A glutamate set among the valines of a helix is the most distinctive residue of this site on the DUF2007 domain-containing protein from Novispirillum itersonii. The binder is an antibody Fv, with a heavy chain (HC) and a light chain (LC).

Target sequence: MIEILRTNDVVLLSALEVELTVNHIDTVILDGCSSAAFGGIGMVARRLMVPADQEQEARRVYSDFMKVHG

Starting design: VH: QVQLVQSGPEVKKPGASVKVSCKASGYTFTYDLISWVRQAPGQGLEWLGWILVSDGYTNYAQKFQGRVTMTTDTSTSTASMELRSLRSDDTAVYYCARRSLRRPKDEPPKPGFALDPWGQGTLVTVSS VL: DIQMTQSPVSLSASVGDRVTITCRASQSILKNLNWYQQKPGRAPKLLIYYASNLQTGGPSRFSGRGSETEFSLTISSLQPEDFATYYCQQTLEYPFTFGQGTKLEIK

Numbering is sequential along each chain, and residues without HC or LC belong to the target. The glutamate, E17, shares its helix with V10, V11, S14, V18, T21 and V22, which meet the light chain and the long third HC loop. The antibody also reaches M1, a hydrophobic strand from V28 to L30, and the acidic pair D26 and D53.

All structures and outcomes here are computed, not measured, and may be mistaken. Each round is compared with the reference, the best design so far.

Round 1 combines HC N59L and HC P109D, and predicted binding is much weaker. In the starting design, HC N59 hydrogen-bonds to S34 and HC P109 rests against T21, V22 and H24. Leucine cannot keep that bond, and aspartate brings charge toward a valine. Either could matter, but the variant has no reliable pose to inspect.

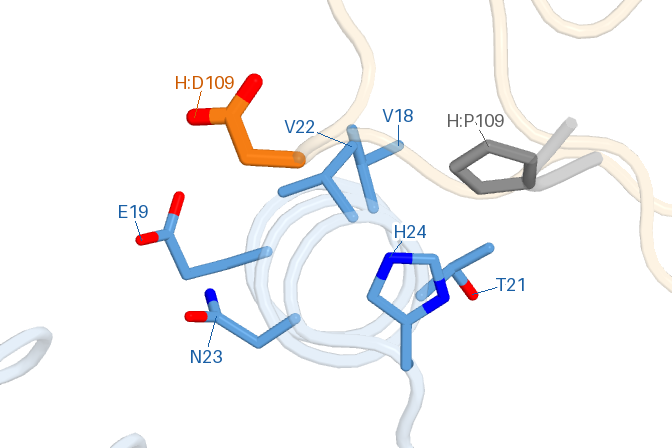
HC P109D overlaid on the earlier pose near T21, V22 and H24, with the old side chain gray, the new one orange and target residues blue. Dashes in these pictures mark polar contacts in a single prediction; a bond that most other predictions lack is treated as absent in the text.

In round 2, HC P109H alone is predicted to diminish binding. The histidine cannot be placed with confidence. Proline's compact ring may suit the surface at T21 and V22 while also restraining the loop, and the starting design remains the reference.

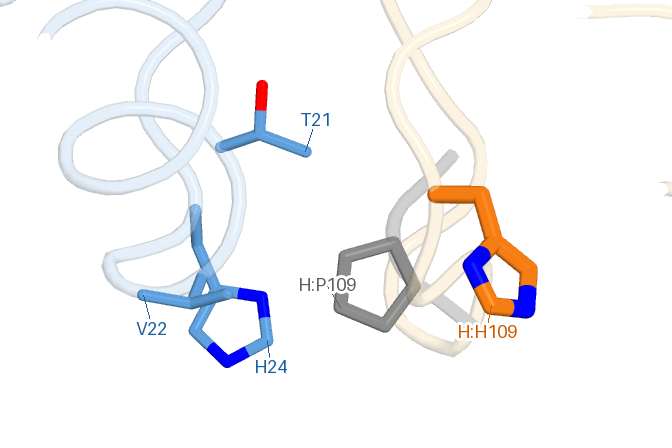
HC P109H beside target T21, V22 and H24.

With HC D55E and LC E93Q in round 3, predicted affinity rises. HC E55, like the shorter aspartate, touches M1 and hydrogen-bonds to its backbone. LC Q93 stays against V10 but gives up the salt bridge to R46. A neutral amide may be easier to bury beside valine, or the longer HC side chain may fit better; the effects are not separated. Both mutations enter the reference.

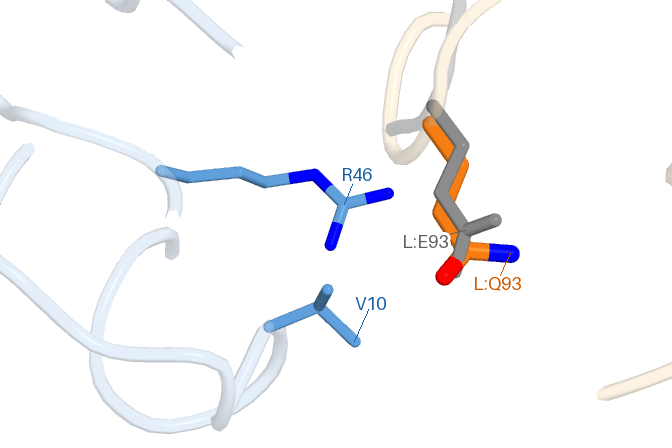
LC E93Q with target V10 and R46.

Round 4 tries HC K105T with LC N32W, and predicted affinity falls steeply. HC K105 only grazes H24 in the reference, whereas LC N32 hydrogen-bonds to S14. Crowding of the helix by tryptophan is a plausible cause, though no dependable pose confirms it.

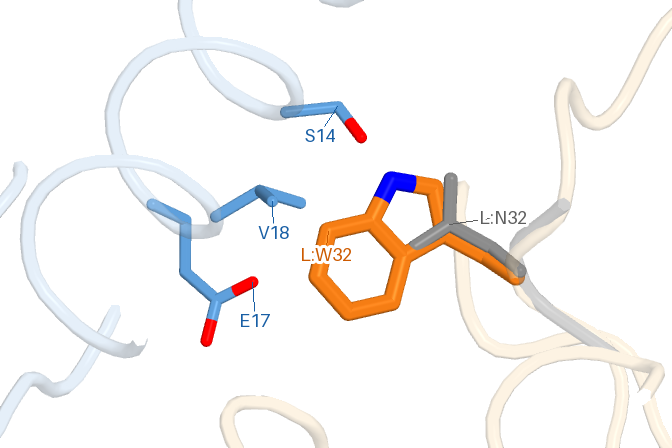
LC N32W overlaid on the earlier pose, near target S14, E17 and V18.

Together, HC R103K, HC K110D, HC G112L and LC Y50I in round 5 are predicted to diminish binding greatly. The first two positions have only marginal contacts, but the HC G112 backbone hydrogen-bonds to E17 and LC Y50 lies against V18. Leucine may not fit where glycine does, and isoleucine lacks tyrosine's broad face. The new arrangement is uncertain.

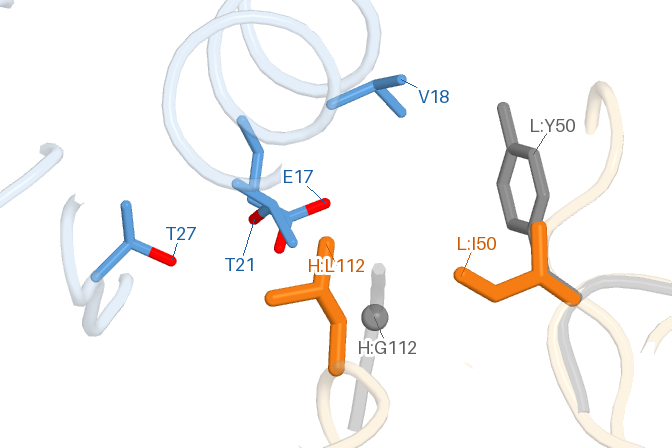
HC G112L and LC Y50I on the earlier pose, with target E17, V18, T21 and T27.

Round 6 tests LC L92I, and predicted binding is essentially unchanged. Leucine brushes V10 and S14, while isoleucine brushes only V10. Elsewhere, a backbone hydrogen bond between HC T58 and S35 disappears, as does the contact of HC P109 with H24. Either hydrophobic isomer seems acceptable, and the reference keeps leucine.

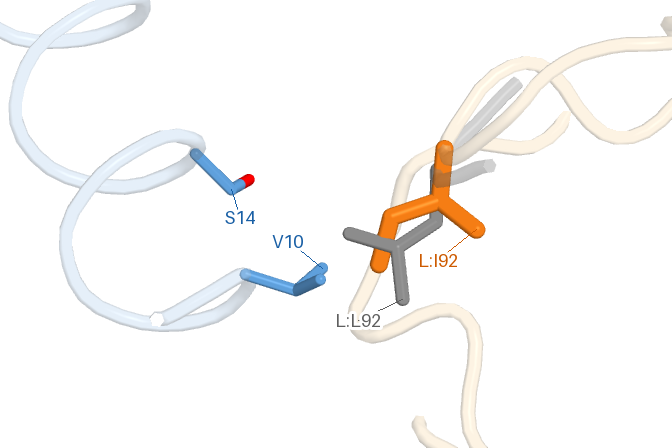
LC L92I beside target V10 and S14.

After HC P111H in round 7, predicted affinity falls. Histidine still covers V18 and T21 as proline does, and LC Q93 gains a hydrogen bond to R46, but HC R99 loses its salt bridge to E17. The larger ring may disturb the loop even while preserving local contacts. The mutation is dropped.

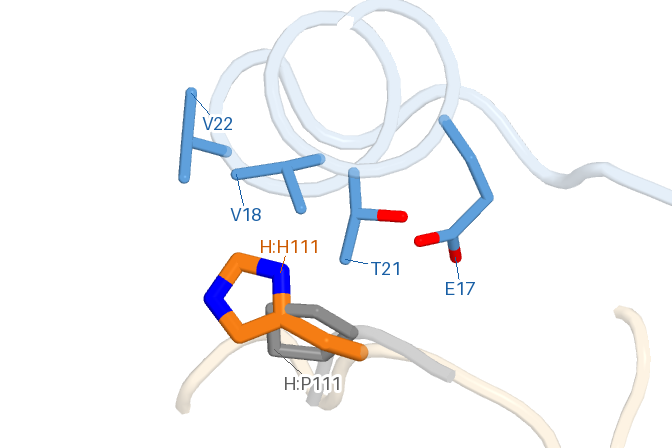
HC P111H among target E17, V18, T21 and V22.

Round 8 brings HC R99K, HC F113H, LC N53S and LC L92I, a set predicted to boost binding. LC I92 now sits against V10, LC Y94 adds packing with I29, and LC Q93 hydrogen-bonds to R46. Yet HC K99 loses arginine's bonds to E17 and the T27 backbone, HC H113 loses phenylalanine's contact with I29, and LC position 53 has no lasting contact before or after.

Better light-chain packing may outweigh the losses, but no single mutation can take the credit. The E17 salt bridge appears dispensable in this setting, which cautions against blaming it alone for round 7. All four mutations carry forward.

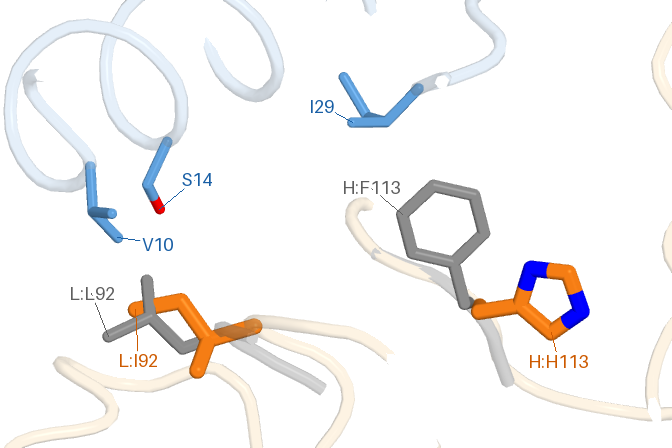
LC L92I and HC F113H with target V10, S14 and I29.

Round 9 pairs HC Y57N with HC P111I, and predicted binding is far weaker than for the new reference. HC I111 retains contact with V18 and T21, but HC N57 loses tyrosine's packing with L30 and merely skims R47. HC W50 also leaves V28 and HC L52 leaves M1. New hydrogen bonds from HC R103 apparently cannot offset the thinner hydrophobic cover or the loss of proline.

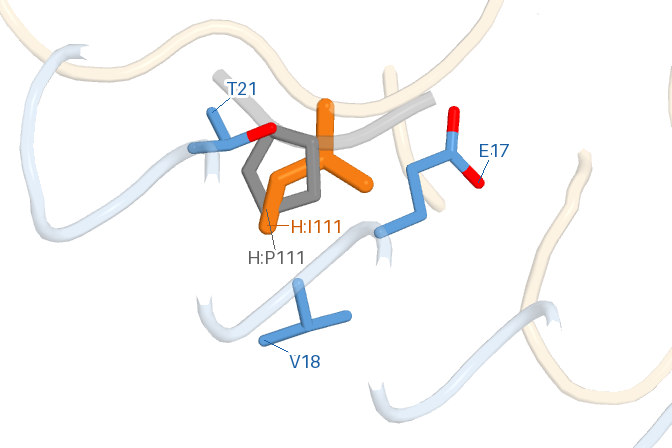
HC P111I next to target E17, V18 and T21.

With HC L52A, HC E55R, HC L101V and LC L30I in round 10, predicted affinity falls sharply. In the reference, HC L52 and HC E55 hold M1, HC L101 meets D26 and V28, and LC L30 meets V11. No trustworthy pose emerges, but shrinking one partner of M1 and reversing the charge of another could undo that patch.

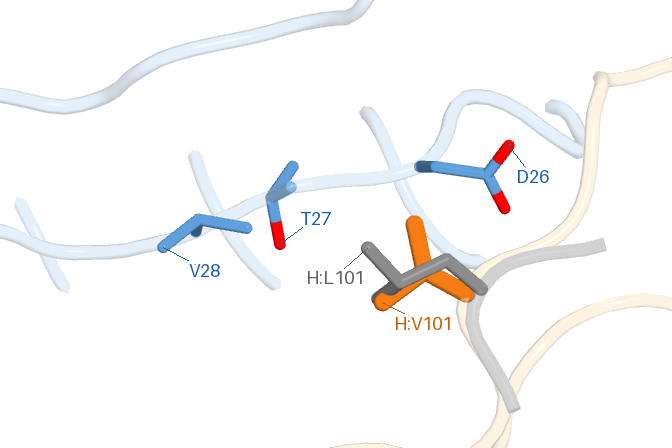
HC L101V overlaid on the earlier pose, near target D26, T27 and V28.

Round 11 introduces HC Y57N, HC N59M, HC P111S and HC G112Y, which are predicted to diminish binding severely. The original residues respectively cover L30, hydrogen-bond to D31, cover V18 and T21, and offer a backbone bond to E17. The variant's placement is unresolved. Small polar groups at packing positions and bulky groups at hydrogen-bonding positions could both be costly.

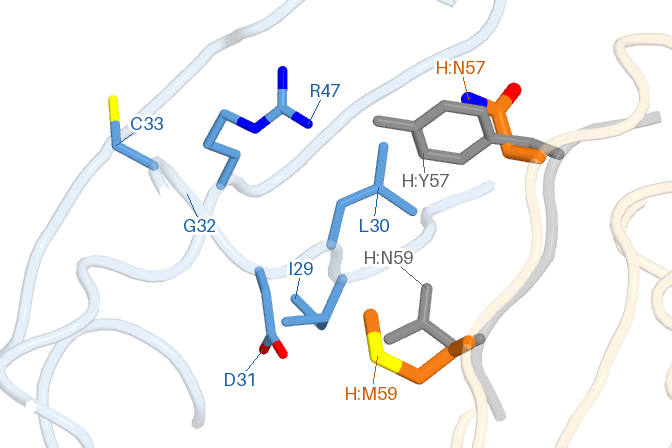
HC N59M and HC Y57N with target I29 through C33 and R47.

The single mutation of round 12, LC I92E, leaves predicted binding much weaker. Isoleucine lies against V10, and the glutamate variant yields no convincing pose. Since both leucine and isoleucine are tolerated, the likely problem is charge: valine offers a carboxylate nothing in exchange for the water it must shed.

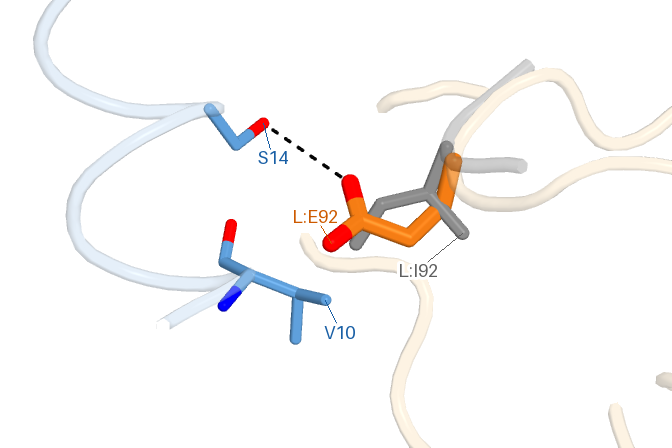
LC I92E beside target V10 and S14.

In round 13, the mutations are HC L33P, HC L101I, HC R102K and LC Y50K, and predicted affinity falls a long way. Beforehand, HC L33 grazes V28, HC L101 contacts D26 and V28, HC R102 pairs with D53, and LC Y50 covers V18. Proline could distort the backbone, and lysine is a poor substitute for an aromatic ring beside valine. Without a settled pose, these remain conjectures.

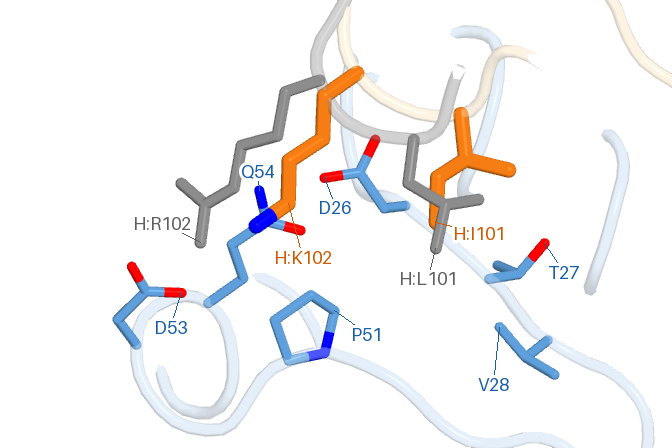
HC L101I and HC R102K on the earlier pose, with target D26, V28, P51 and D53.

Round 14 makes the mutation HC S100K, and predicted binding is stronger. Neither serine nor lysine holds a steady contact with the target, but nearby HC R102 gains packing against D26 and P51. The effect is probably indirect, through loop shape or added positive charge near an acidic surface. HC K100 joins the reference.

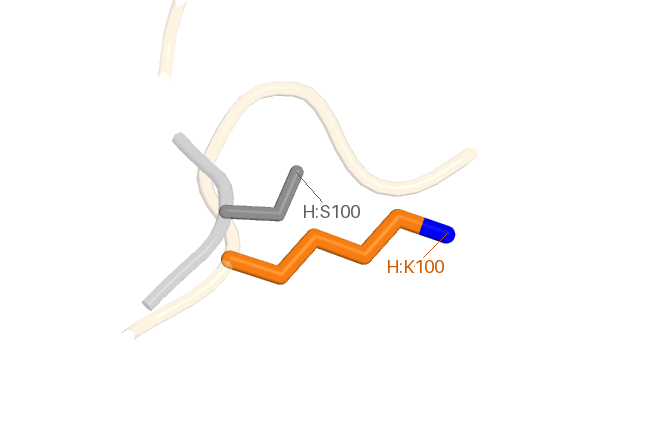
HC S100K, with no target residue near enough to be drawn.

HC R103K and HC P109N, in round 15, are predicted to diminish binding. HC K103 keeps a light touch on H24 but not on D26. HC N109 hydrogen-bonds to the T21 backbone and trades proline's contact with V22 for one with H24. The loop backbone gains hydrogen bonds to H24, while HC R102 loses packing with D26. The added polar bonds seem not to repay the lost packing, and the reference stands.

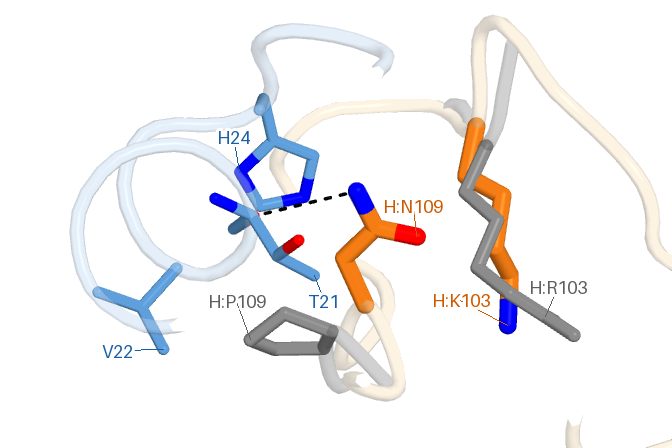
HC P109N and HC R103K near target T21, V22 and H24.

With HC T58P in round 16, predicted affinity falls heavily. Neither residue makes a lasting target contact, but the neighbours suffer: HC L52 loses M1, and HC Y57 loses M1 and L30. Proline probably reshapes the backbone supporting them. Gains elsewhere, including HC L33 against V28 and HC L101 against M1, do not compensate.

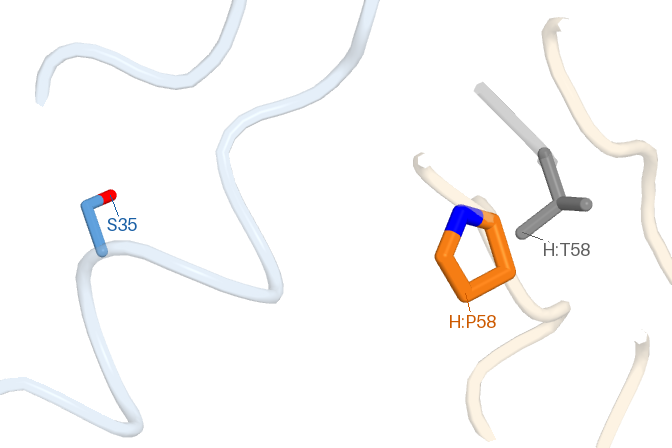
HC T58P beside target S35.

Round 17 combines HC R102S, HC P111A, HC G112S and LC L30I, and predicted binding is far weaker. In the reference, HC R102 forms salt bridges with D26 and D53, which serine cannot replace. The other three positions meet the helix at V18 and T21, at E17, and at V11. With two patches altered and the pose in doubt, the cause cannot be narrowed further.

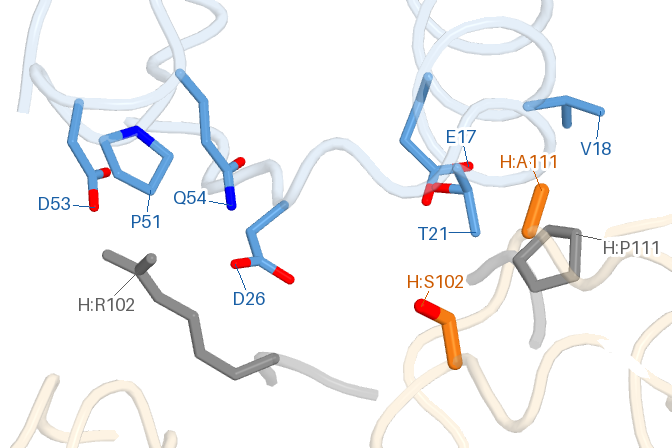
HC R102S and HC P111A on the earlier pose, with target V18, T21, D26, P51 and D53.

In round 18, HC E55D, HC K100D, HC P104K and LC I92L are predicted to diminish binding greatly. HC E55 holds M1 and LC I92 meets V10, and both revert to residues tolerated earlier. Suspicion therefore falls more on the negative charge of HC D100 and the loss of HC P104, which only brushes H24 but may shape the loop. No reliable pose is available to check this.

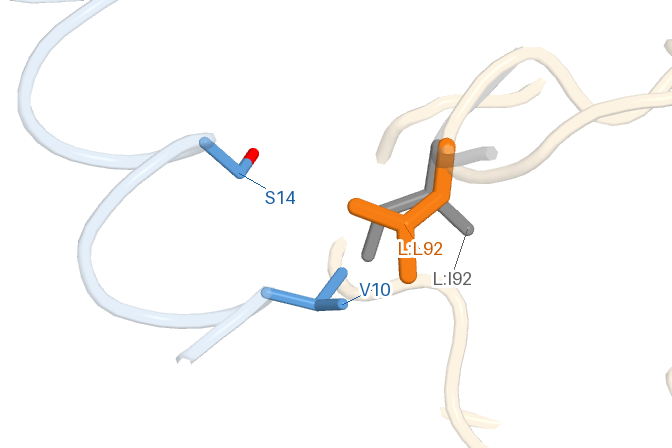
LC I92L overlaid on the earlier pose, near target V10 and S14.

The best design overall is the reference from round 14, carrying HC D55E, HC R99K, HC S100K, HC F113H, LC N53S, LC L92I and LC E93Q. Its predicted binding is much stronger than that of the starting design, and its interface is modelled with moderate confidence.

Final design: VH: QVQLVQSGPEVKKPGASVKVSCKASGYTFTYDLISWVRQAPGQGLEWLGWILVSEGYTNYAQKFQGRVTMTTDTSTSTASMELRSLRSDDTAVYYCARKKLRRPKDEPPKPGHALDPWGQGTLVTVSS VL: DIQMTQSPVSLSASVGDRVTITCRASQSILKNLNWYQQKPGRAPKLLIYYASSLQTGGPSRFSGRGSETEFSLTISSLQPEDFATYYCQQTIQYPFTFGQGTKLEIK

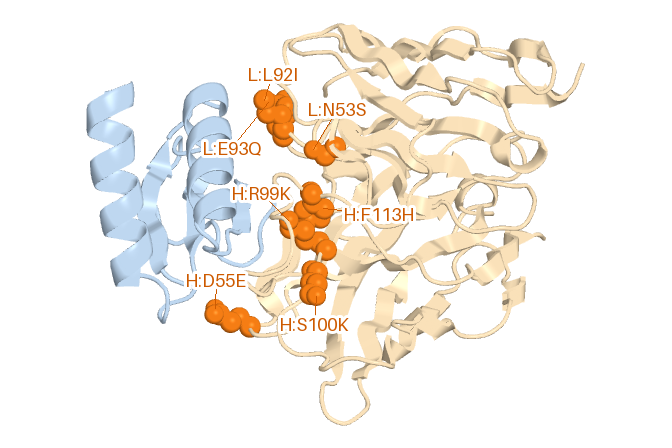
The whole final complex, with the target pale blue, the binder pale orange and side chains that differ from the start as orange spheres.

Along the target helix, the predictions favor nonpolar cover: LC I92 at V10, LC L30 at V11, LC Y50 at V18, and HC P109 and HC P111 across V18, T21 and V22. Small residues supply the hydrogen bonds, LC N32 to S14 and the HC G112 backbone to E17, and salt bridges to E17 and R46 appear optional. At the strand and M1, the favored partners are aromatic or aliphatic, namely HC W50, HC L52, HC Y57 and LC Y94, supported by hydrogen bonds from HC E55 and HC N59. The acidic pair D26 and D53 is matched by arginine at HC 102, with lysine nearby at HC 100.

The clearest things to avoid, each predicted to weaken binding on its own, are glutamate at LC 92, proline at HC 58, and histidine in place of HC P109 or HC P111. Bulk at HC 112 or LC 32 and loss of the tyrosines at HC 57 or LC 50 also look unfavorable, although that evidence comes only from combined mutations.